Variants of a nanobody against a fungal glycolipid transfer protein domain

The target is a glycolipid transfer protein domain-containing protein from Basidiomycota.

Target sequence: MAPYLERVKSFADVPVTDAGVDTLQFLEACEGLVGLFDLLGSTAFAVVQSDLRGNITKVRTRYDAHPAQSGTLEQLVENEKGEKKRVATEGLMWLLRGLSFTCKSLQNAQGDKTQELAPAFTKGYENSLKQYHNFVVKGVFSVAMKACPYRKDFYAKLAADPEGGEPASQEKVDAELDKWLAALDAIVKRMEEFYAKGGHSKGL

Starting nanobody, numbered sequentially along the chain: QLQLVESGGGLVQAGGSLRLSCTASGSPKLAGWFRQGPGKEREFVAYIQIIVGSTYYADSVKGRFTISRDNAKNTLYLQMNSLKSEDTAVYYCAAVTNLISGENVWGKGTRVTVSS

Predicted starting complex, target first:
Amino acid sequence: MAPYLERVKSFADVPVTDAGVDTLQFLEACEGLVGLFDLLGSTAFAVVQSDLRGNITKVRTRYDAHPAQSGTLEQLVENEKGEKKRVATEGLMWLLRGLSFTCKSLQNAQGDKTQELAPAFTKGYENSLKQYHNFVVKGVFSVAMKACPYRKDFYAKLAADPEGGEPASQEKVDAELDKWLAALDAIVKRMEEFYAKGGHSKGL
Amino acid sequence: QLQLVESGGGLVQAGGSLRLSCTASGSPKLAGWFRQGPGKEREFVAYIQIIVGSTYYADSVKGRFTISRDNAKNTLYLQMNSLKSEDTAVYYCAAVTNLISGENVWGKGTRVTVSS
Repeated sequence: MAPYLERVKSFADVPVTDAGVDTLQFLEACEGLVGLFDLLGSTAFAVVQSDLRGNITKVRTRYDAHPAQSGTLEQLVENEKGEKKRVATEGLMWLLRGLSFTCKSLQNAQGDKTQELAPAFTKGYENSLKQYHNFVVKGVFSVAMKACPYRKDFYAKLAADPEGGEPASQEKVDAELDKWLAALDAIVKRMEEFYAKGGHSKGL
Repeated sequence: QLQLVESGGGLVQAGGSLRLSCTASGSPKLAGWFRQGPGKEREFVAYIQIIVGSTYYADSVKGRFTISRDNAKNTLYLQMNSLKSEDTAVYYCAAVTNLISGENVWGKGTRVTVSS
């Protein structure tokens, strides 16, 4: 039927306007990223998936309670600013950090076609989540990253047609992955700047 | 708030065995054991993914220590066999409550002394 990235909502299709990043379409694209961890084929990443979905749920719950004031991620965060517990602002912060980890890891794999996934993800972790983690959590991530599949097997799953048709070419997979990663990177950087400028991580 | 209580520490002869217990007030996704020897940094020993049952060990204890769980009792065990003097440490139970944010809780520790 189609390779994986054509079967999920792309970050490239998430509207980004002067008002911000479209909340619902962003969350839909995040589900596609969470599902990508299934292609890694390691139960070690199941907890990562669960935690990412938990953060998606925090943001979704806020949207559902305040839809008129939550159309973009920026509006959602600003609208929660006066509340005692900023559950969705904190959930979004950690969601973005997990997205940054995934983005940087896959960019490392795309930037060096000879690099296997374990070292690519290790570098991604070092440049994203590691700064926020104590030695307990660092140890858990180290084990998870060692359980990454061979690059060849993962990219074959990205290319595969689940209905048994011809797999997409490696050139098509690379082009789609690069486009997907570029859009994800842009959204993450935009939101990191938004959090920094507004001090939204303060007290979290 | 998740709380962890360790027990089972004590004095044991080299080559001997000891079983540590950690009782949790809730059901964490990941739990494990860490230890801090005299004059050393706290180090990883073993952990288990509670739901899946996958286990992981530090190289220094692999083949000698076994982590397990009793879900009905919310209790984590560390069976320590073939103990060596270098296993002397305070052993801490730890639980990861959120892997992405890195939230965890620690027990107060239980002392294990291995005498020659």

All structures and binding effects here are computed rather than measured, so they may be mistaken.

Introduced into the starting design, G102Q produces a predicted loss in binding. Binder G102 lies at the fringe of target H133, N134 and V137, and with glutamine there the nanobody cannot be placed reliably. The loop may need glycine's small size or backbone freedom, so G102 stays.

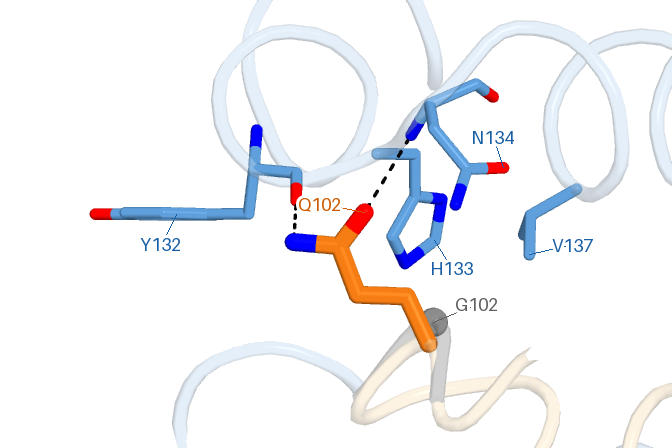
G102Q near target H133, N134 and V137, with the old residue gray, the new one orange and target residues blue. Each close-up shows one of several predicted models, with close polar atoms joined by dashes; some don't hold up in repeat predictions, and the text doesn't count them.

The Q49H/V96K variant should bind far less tightly than the starting design, according to the prediction. Binder Q49 grazes target T43 and A44, while binder V96 grazes target V136 and V137. The variant gives no dependable complex and is dropped. A charge beside two valines is a plausible cause, but the pair leaves either mutation open to suspicion.

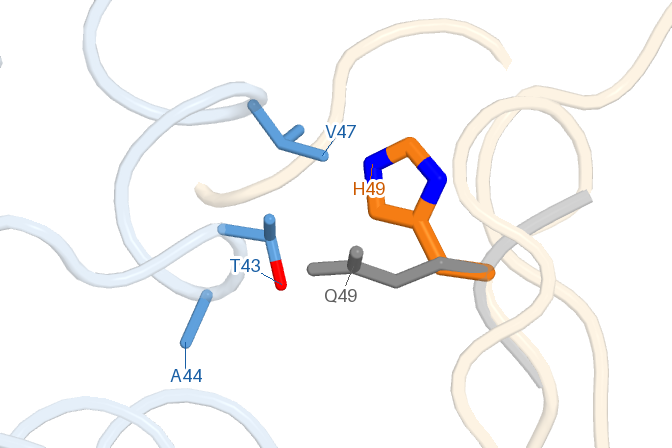
Q49H, overlaid on the earlier pose, near target T43, A44 and V47.

Against the target, I100R is predicted to perform worse than the starting design. Binder I100 nestles among target D51, L52, W94 and L129, and its backbone hydrogen-bonds to target H133. Arginine leaves the binding mode uncertain, probably because a long, charged side chain suits this largely hydrophobic pocket poorly. Isoleucine stays.

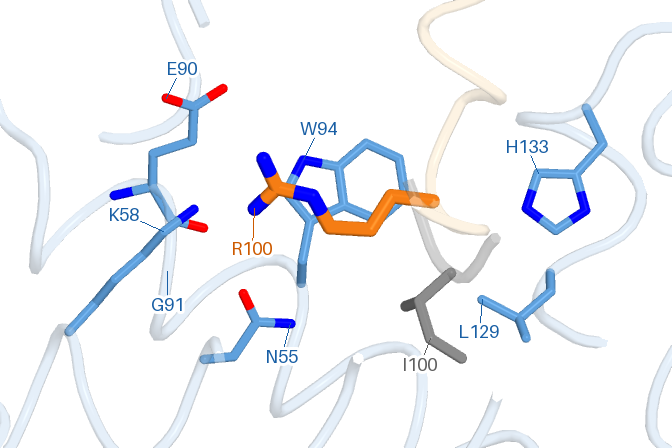
I100R, overlaid on the earlier pose, near target E90, W94, L129 and H133.

G102Y produces a large computed loss in binding relative to the starting design. Glycine's light contact with target H133, N134 and V137 again gives way to an unreliable complex. Both replacements fare poorly, the bulkier one more so, which suggests there is little room here.

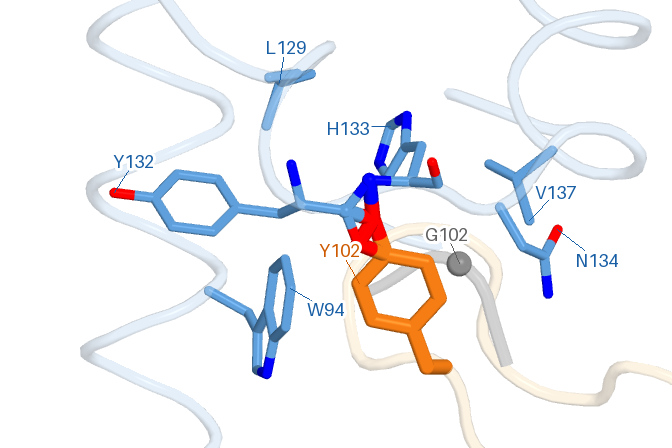
G102Y near target W94, Y132, H133 and N134.

The L30I/Y56F variant is expected to bind more tightly than the starting design, and becomes the best design so far. Binder residue 30 keeps target V47 but loses V140. Binder F56, lacking tyrosine's hydroxyl, keeps target V143 and adds A44, a nonpolar patch that may prefer the plainer ring.

Elsewhere, binder F44 reaches target V143, and binder Q49 packs against target A44 and hydrogen-bonds to its backbone. Binder E103 no longer sits near the like-charged target E90. These changes apparently outweigh losing the hydrogen bond from binder K29 to target S50 and the packing of binder V52 against target T43, though neither mutation can be credited alone.

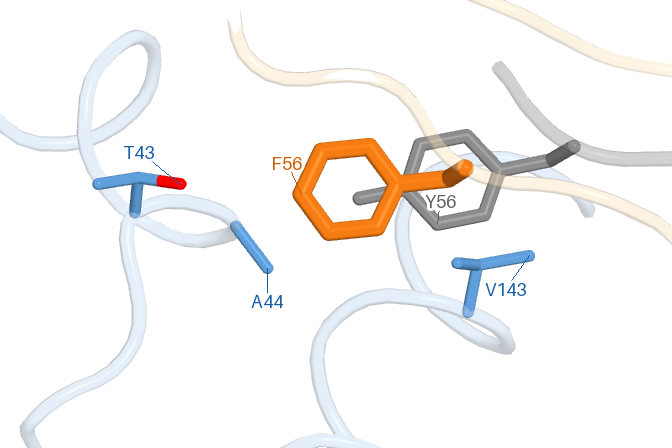
Y56F near target T43, A44 and V143.

N98G performs worse in the prediction than the best design so far and is set aside. Both residues only brush target D51, but binder K29 loses its packing against target V47, while binder L99 gains packing against target D51. Glycine may make this part of the loop too flexible.

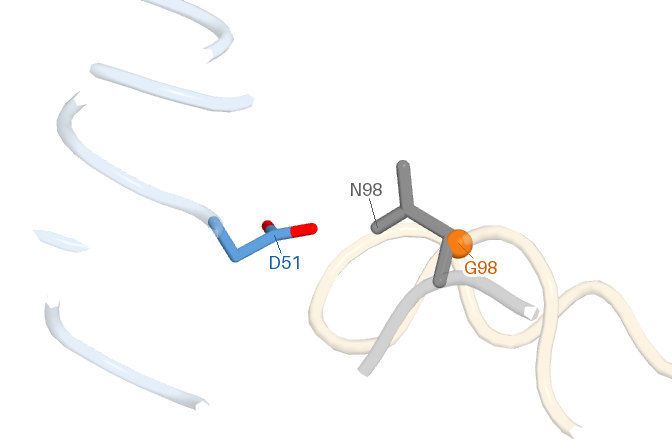
N98G beside target D51.

Introduced into the best design so far, I100L/N104Y produces no net change in predicted binding and is not kept. Binder L100 retains the backbone hydrogen bonds and most of the pocket, losing target W94. Binder Y104 still hydrogen-bonds to target N134 and rests against it instead of V136. The pocket seems to accept an aliphatic residue of the same size.

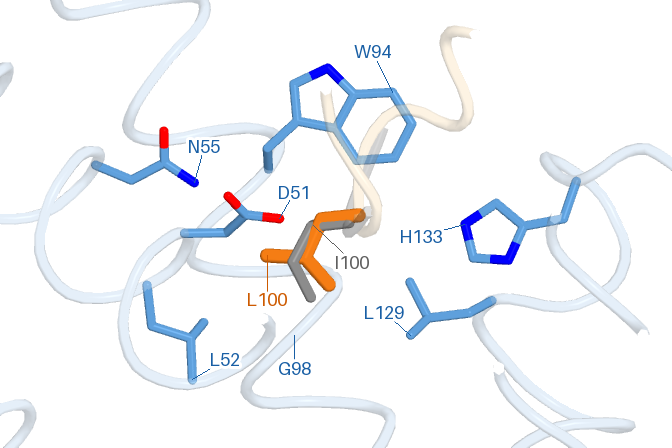
I100L among target D51, L52, W94 and L129.

V96I is expected to bind about as well as the best design so far. The longer side chain turns glancing contact with target V136 and V140 into packing against both and V137, and binder Q49 shifts its hydrogen bond from the backbone of target A44 to that of V47. The added contact brings no evident benefit, so valine stays.

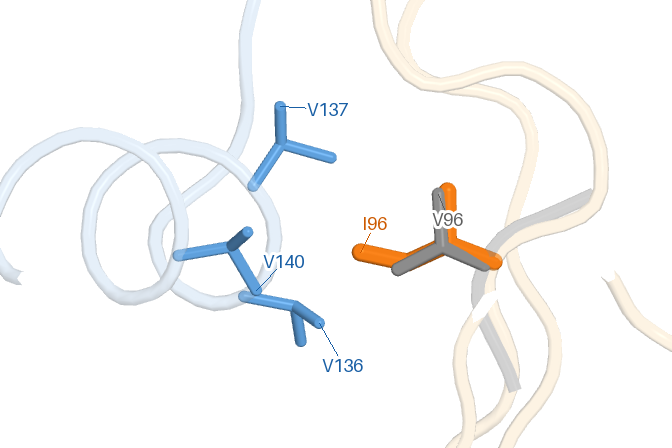
V96I near target V136, V137 and V140.

Against the target, F56R/S101I is predicted to perform far worse than the best design so far. Beforehand, binder F56 lies against target A44 and V143, and binder S101 against target W94. Afterward, no trustworthy arrangement emerges. Arginine may be ill suited to the nonpolar patch, or isoleucine may crowd the tryptophan, and both are discarded.

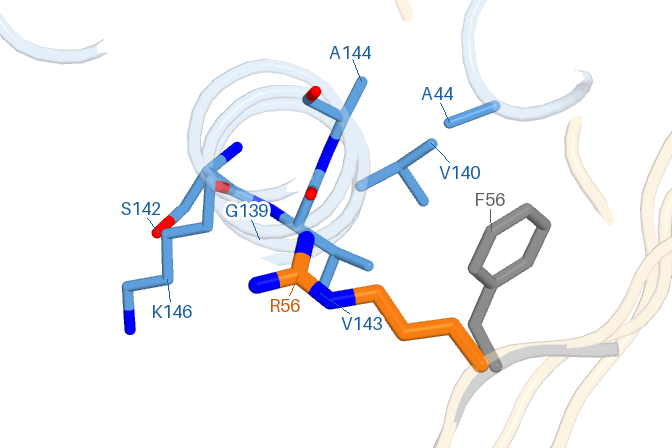
F56R, overlaid on the earlier pose, near target A44, V140 and V143.

V96K alone produces a large predicted loss against the best design so far. Binder V96 sits at the edge of target V136 and V140, and lysine leaves the complex unresolved. Since isoleucine is tolerated, burying a charge is the likely problem, and it could be enough to explain Q49H/V96K.

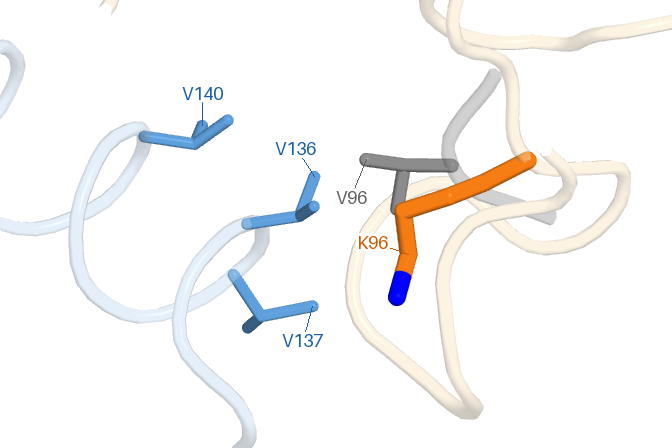
V96K, overlaid on the earlier pose, near target V136, V137 and V140.

The L99F variant is expected to bind less tightly than the best design so far. Binder L99 fits among target V47, V48, V140 and F141, with backbone hydrogen bonds to target D51 and H133. Phenylalanine adds target V137 but loses the H133 bond, and binder E103 again approaches target E90. The ring may displace the loop, so leucine stays.

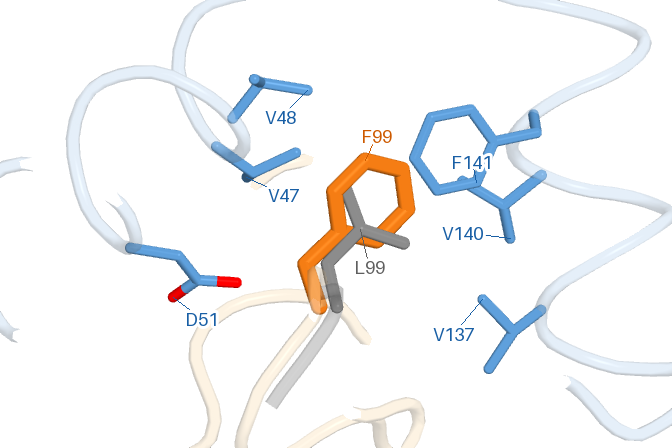
L99F among target V47, V48, V140 and F141.

S54Q/L99H performs far worse in the prediction than the best design so far and is rejected. It alters both binder S54, which hydrogen-bonds to target T43, and the well-packed L99, and no reliable placement results. A polar histidine among hydrophobic residues is a likely cost, though S54Q may contribute.

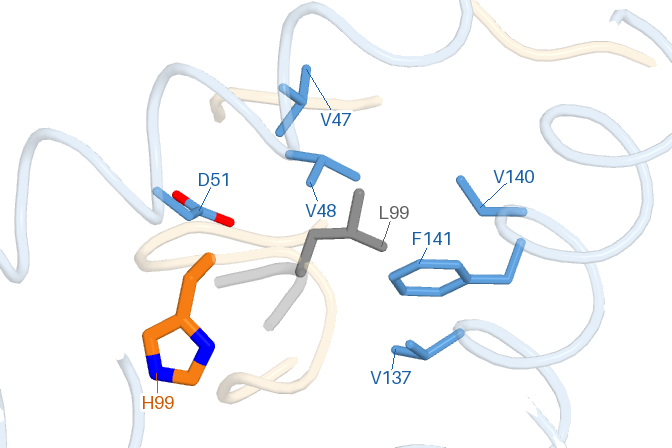
L99H, overlaid on the earlier pose, near target V47, D51, V140 and F141.

Introduced into the best design so far, A31L/V52T produces a large predicted gain in binding, and both mutations are carried forward. Binder residue 31 has no persistent target contact before or after. Binder V52 packs against target A46, whereas T52 only skims target T43 and A46. The contacts do not explain the gain. Leucine might support the nanobody's own loop, or threonine might better suit a partly exposed site.

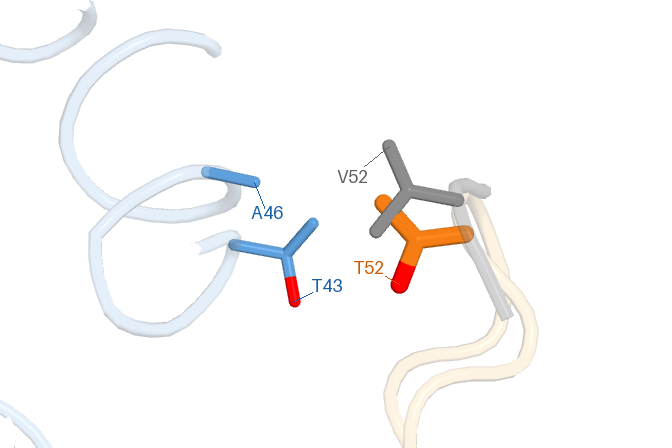
V52T near target T43 and A46.

L99P/S101A is expected to bind far less tightly than the new best design so far, and is dropped. Binder A101 keeps serine's contact with target W94, but binder P99 loses target V137, V140 and F141 and the backbone hydrogen bond to D51. The salt bridge from binder K29 to target D51 also goes. Proline, short and lacking a backbone NH, is the likelier cause, though it is not tested alone.

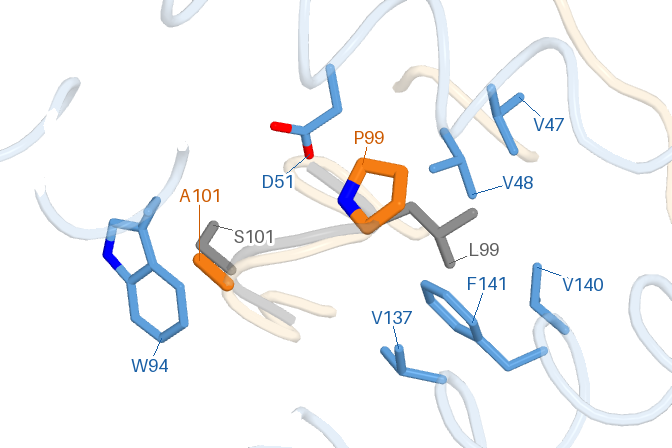
L99P/S101A near target V47, D51, W94 and F141.

Against the target, N98I is predicted to perform on par with the best design so far, and is not adopted. Isoleucine, like asparagine, hardly reaches target D51, and binder W106 loses contact with target V136. Taken with N98G, this suggests that having a side chain here matters more than its polarity.

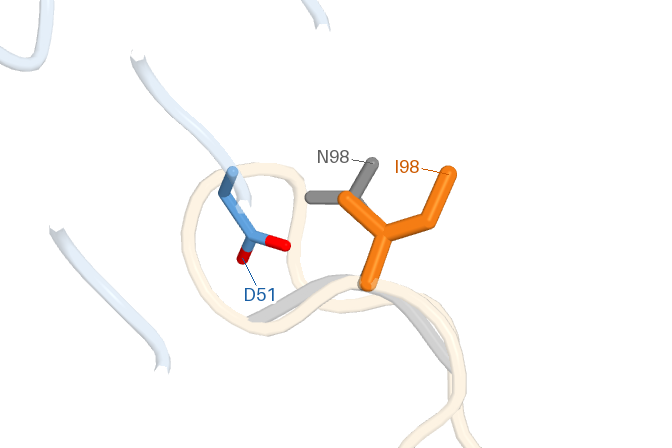
N98I beside target D51.

I51L/L99H produces a large computed loss against the best design so far. Binder residue 51 gives up only a faint contact with target S50. Binder H99, however, loses all of leucine's hydrophobic packing and its backbone hydrogen bond, and merely grazes target D51. Both histidine-containing pairs thus point toward position 99, and neither is kept.

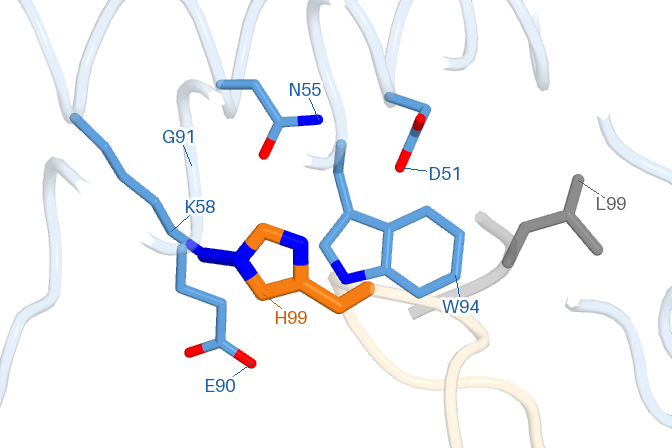
L99H, with the old binder overlaid on the new pose, near target D51, N55, E90 and W94.

The I100Y variant is expected to bind far less tightly than the best design so far. Tyrosine keeps isoleucine's contacts and adds target G98 and F141, while binder K29 loses target V47. The contacts alone do not account for so large a loss, but the ring may overfill the pocket or bury its hydroxyl unfavorably. Isoleucine stays.

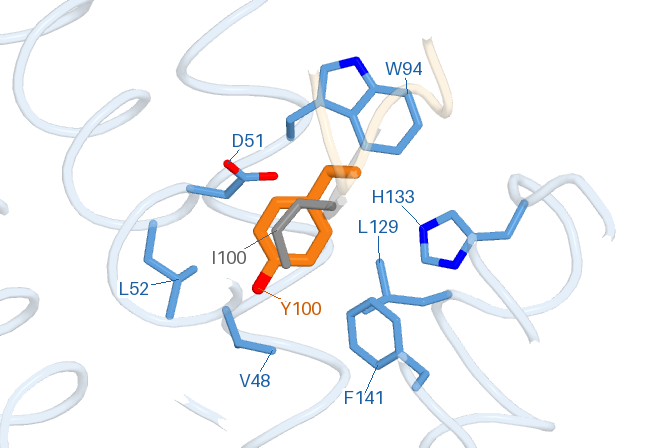
I100Y among target D51, L52, W94, L129 and F141.

I51K is predicted to perform better than the best design so far, and is kept. Binder I51 only brushes target S50, and lysine makes no lasting target contact, so direct interactions do not explain the gain. A charged residue may simply suit a position that faces solvent.

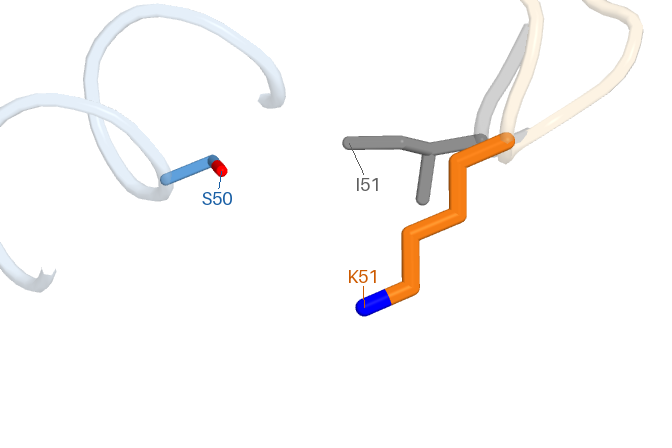
I51K near target S50.

The best design overall carries L30I/A31L/I51K/V52T/Y56F. It has a confidently modelled interface and is predicted to bind far better than the starting design.

Final sequence: QLQLVESGGGLVQAGGSLRLSCTASGSPKILGWFRQGPGKEREFVAYIQIKTGSTFYADSVKGRFTISRDNAKNTLYLQMNSLKSEDTAVYYCAAVTNLISGENVWGKGTRVTVSS

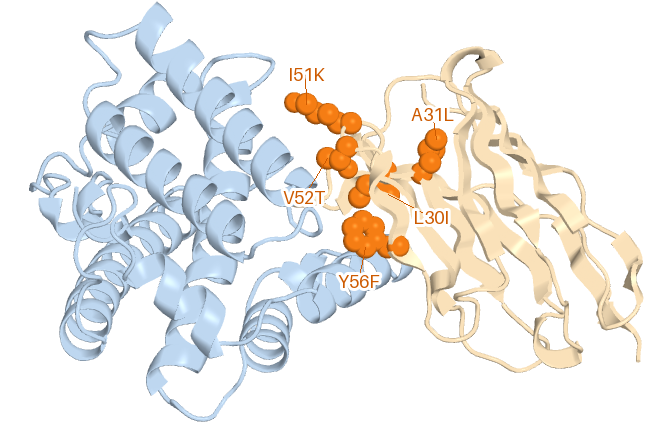
The final complex, with the target pale blue, the binder pale orange and side chains that differ from the start as orange spheres.

For this target, the predictions favor medium-sized aliphatic side chains at binder positions 99 and 100. Leucine at 99 covers target V47, V137, V140 and F141, isoleucine at 100 fills the pocket by target L52, W94 and L129, and their backbones hydrogen-bond to target D51 and H133. Around them, the binder does best with glycine at 102, valine or isoleucine at 96, and a side chain at 98.

The favored design also keeps a salt bridge from binder K29 to target D51, and hydrogen bonds from binder S54 and N104 to target T43 and N134, respectively. Its aromatic F34, F44, Y47, F56 and W106 cover the hydrophobic surface around target F135, V136, V140 and V143. At the binder's margins, the predictions favor K51 and the L31/T52 pair despite little direct contact. They argue against positive charge at 96 or 100, aromatic rings at 99 or 100, bulk at 102, and probably histidine or proline at 99, even when a substitution adds contacts.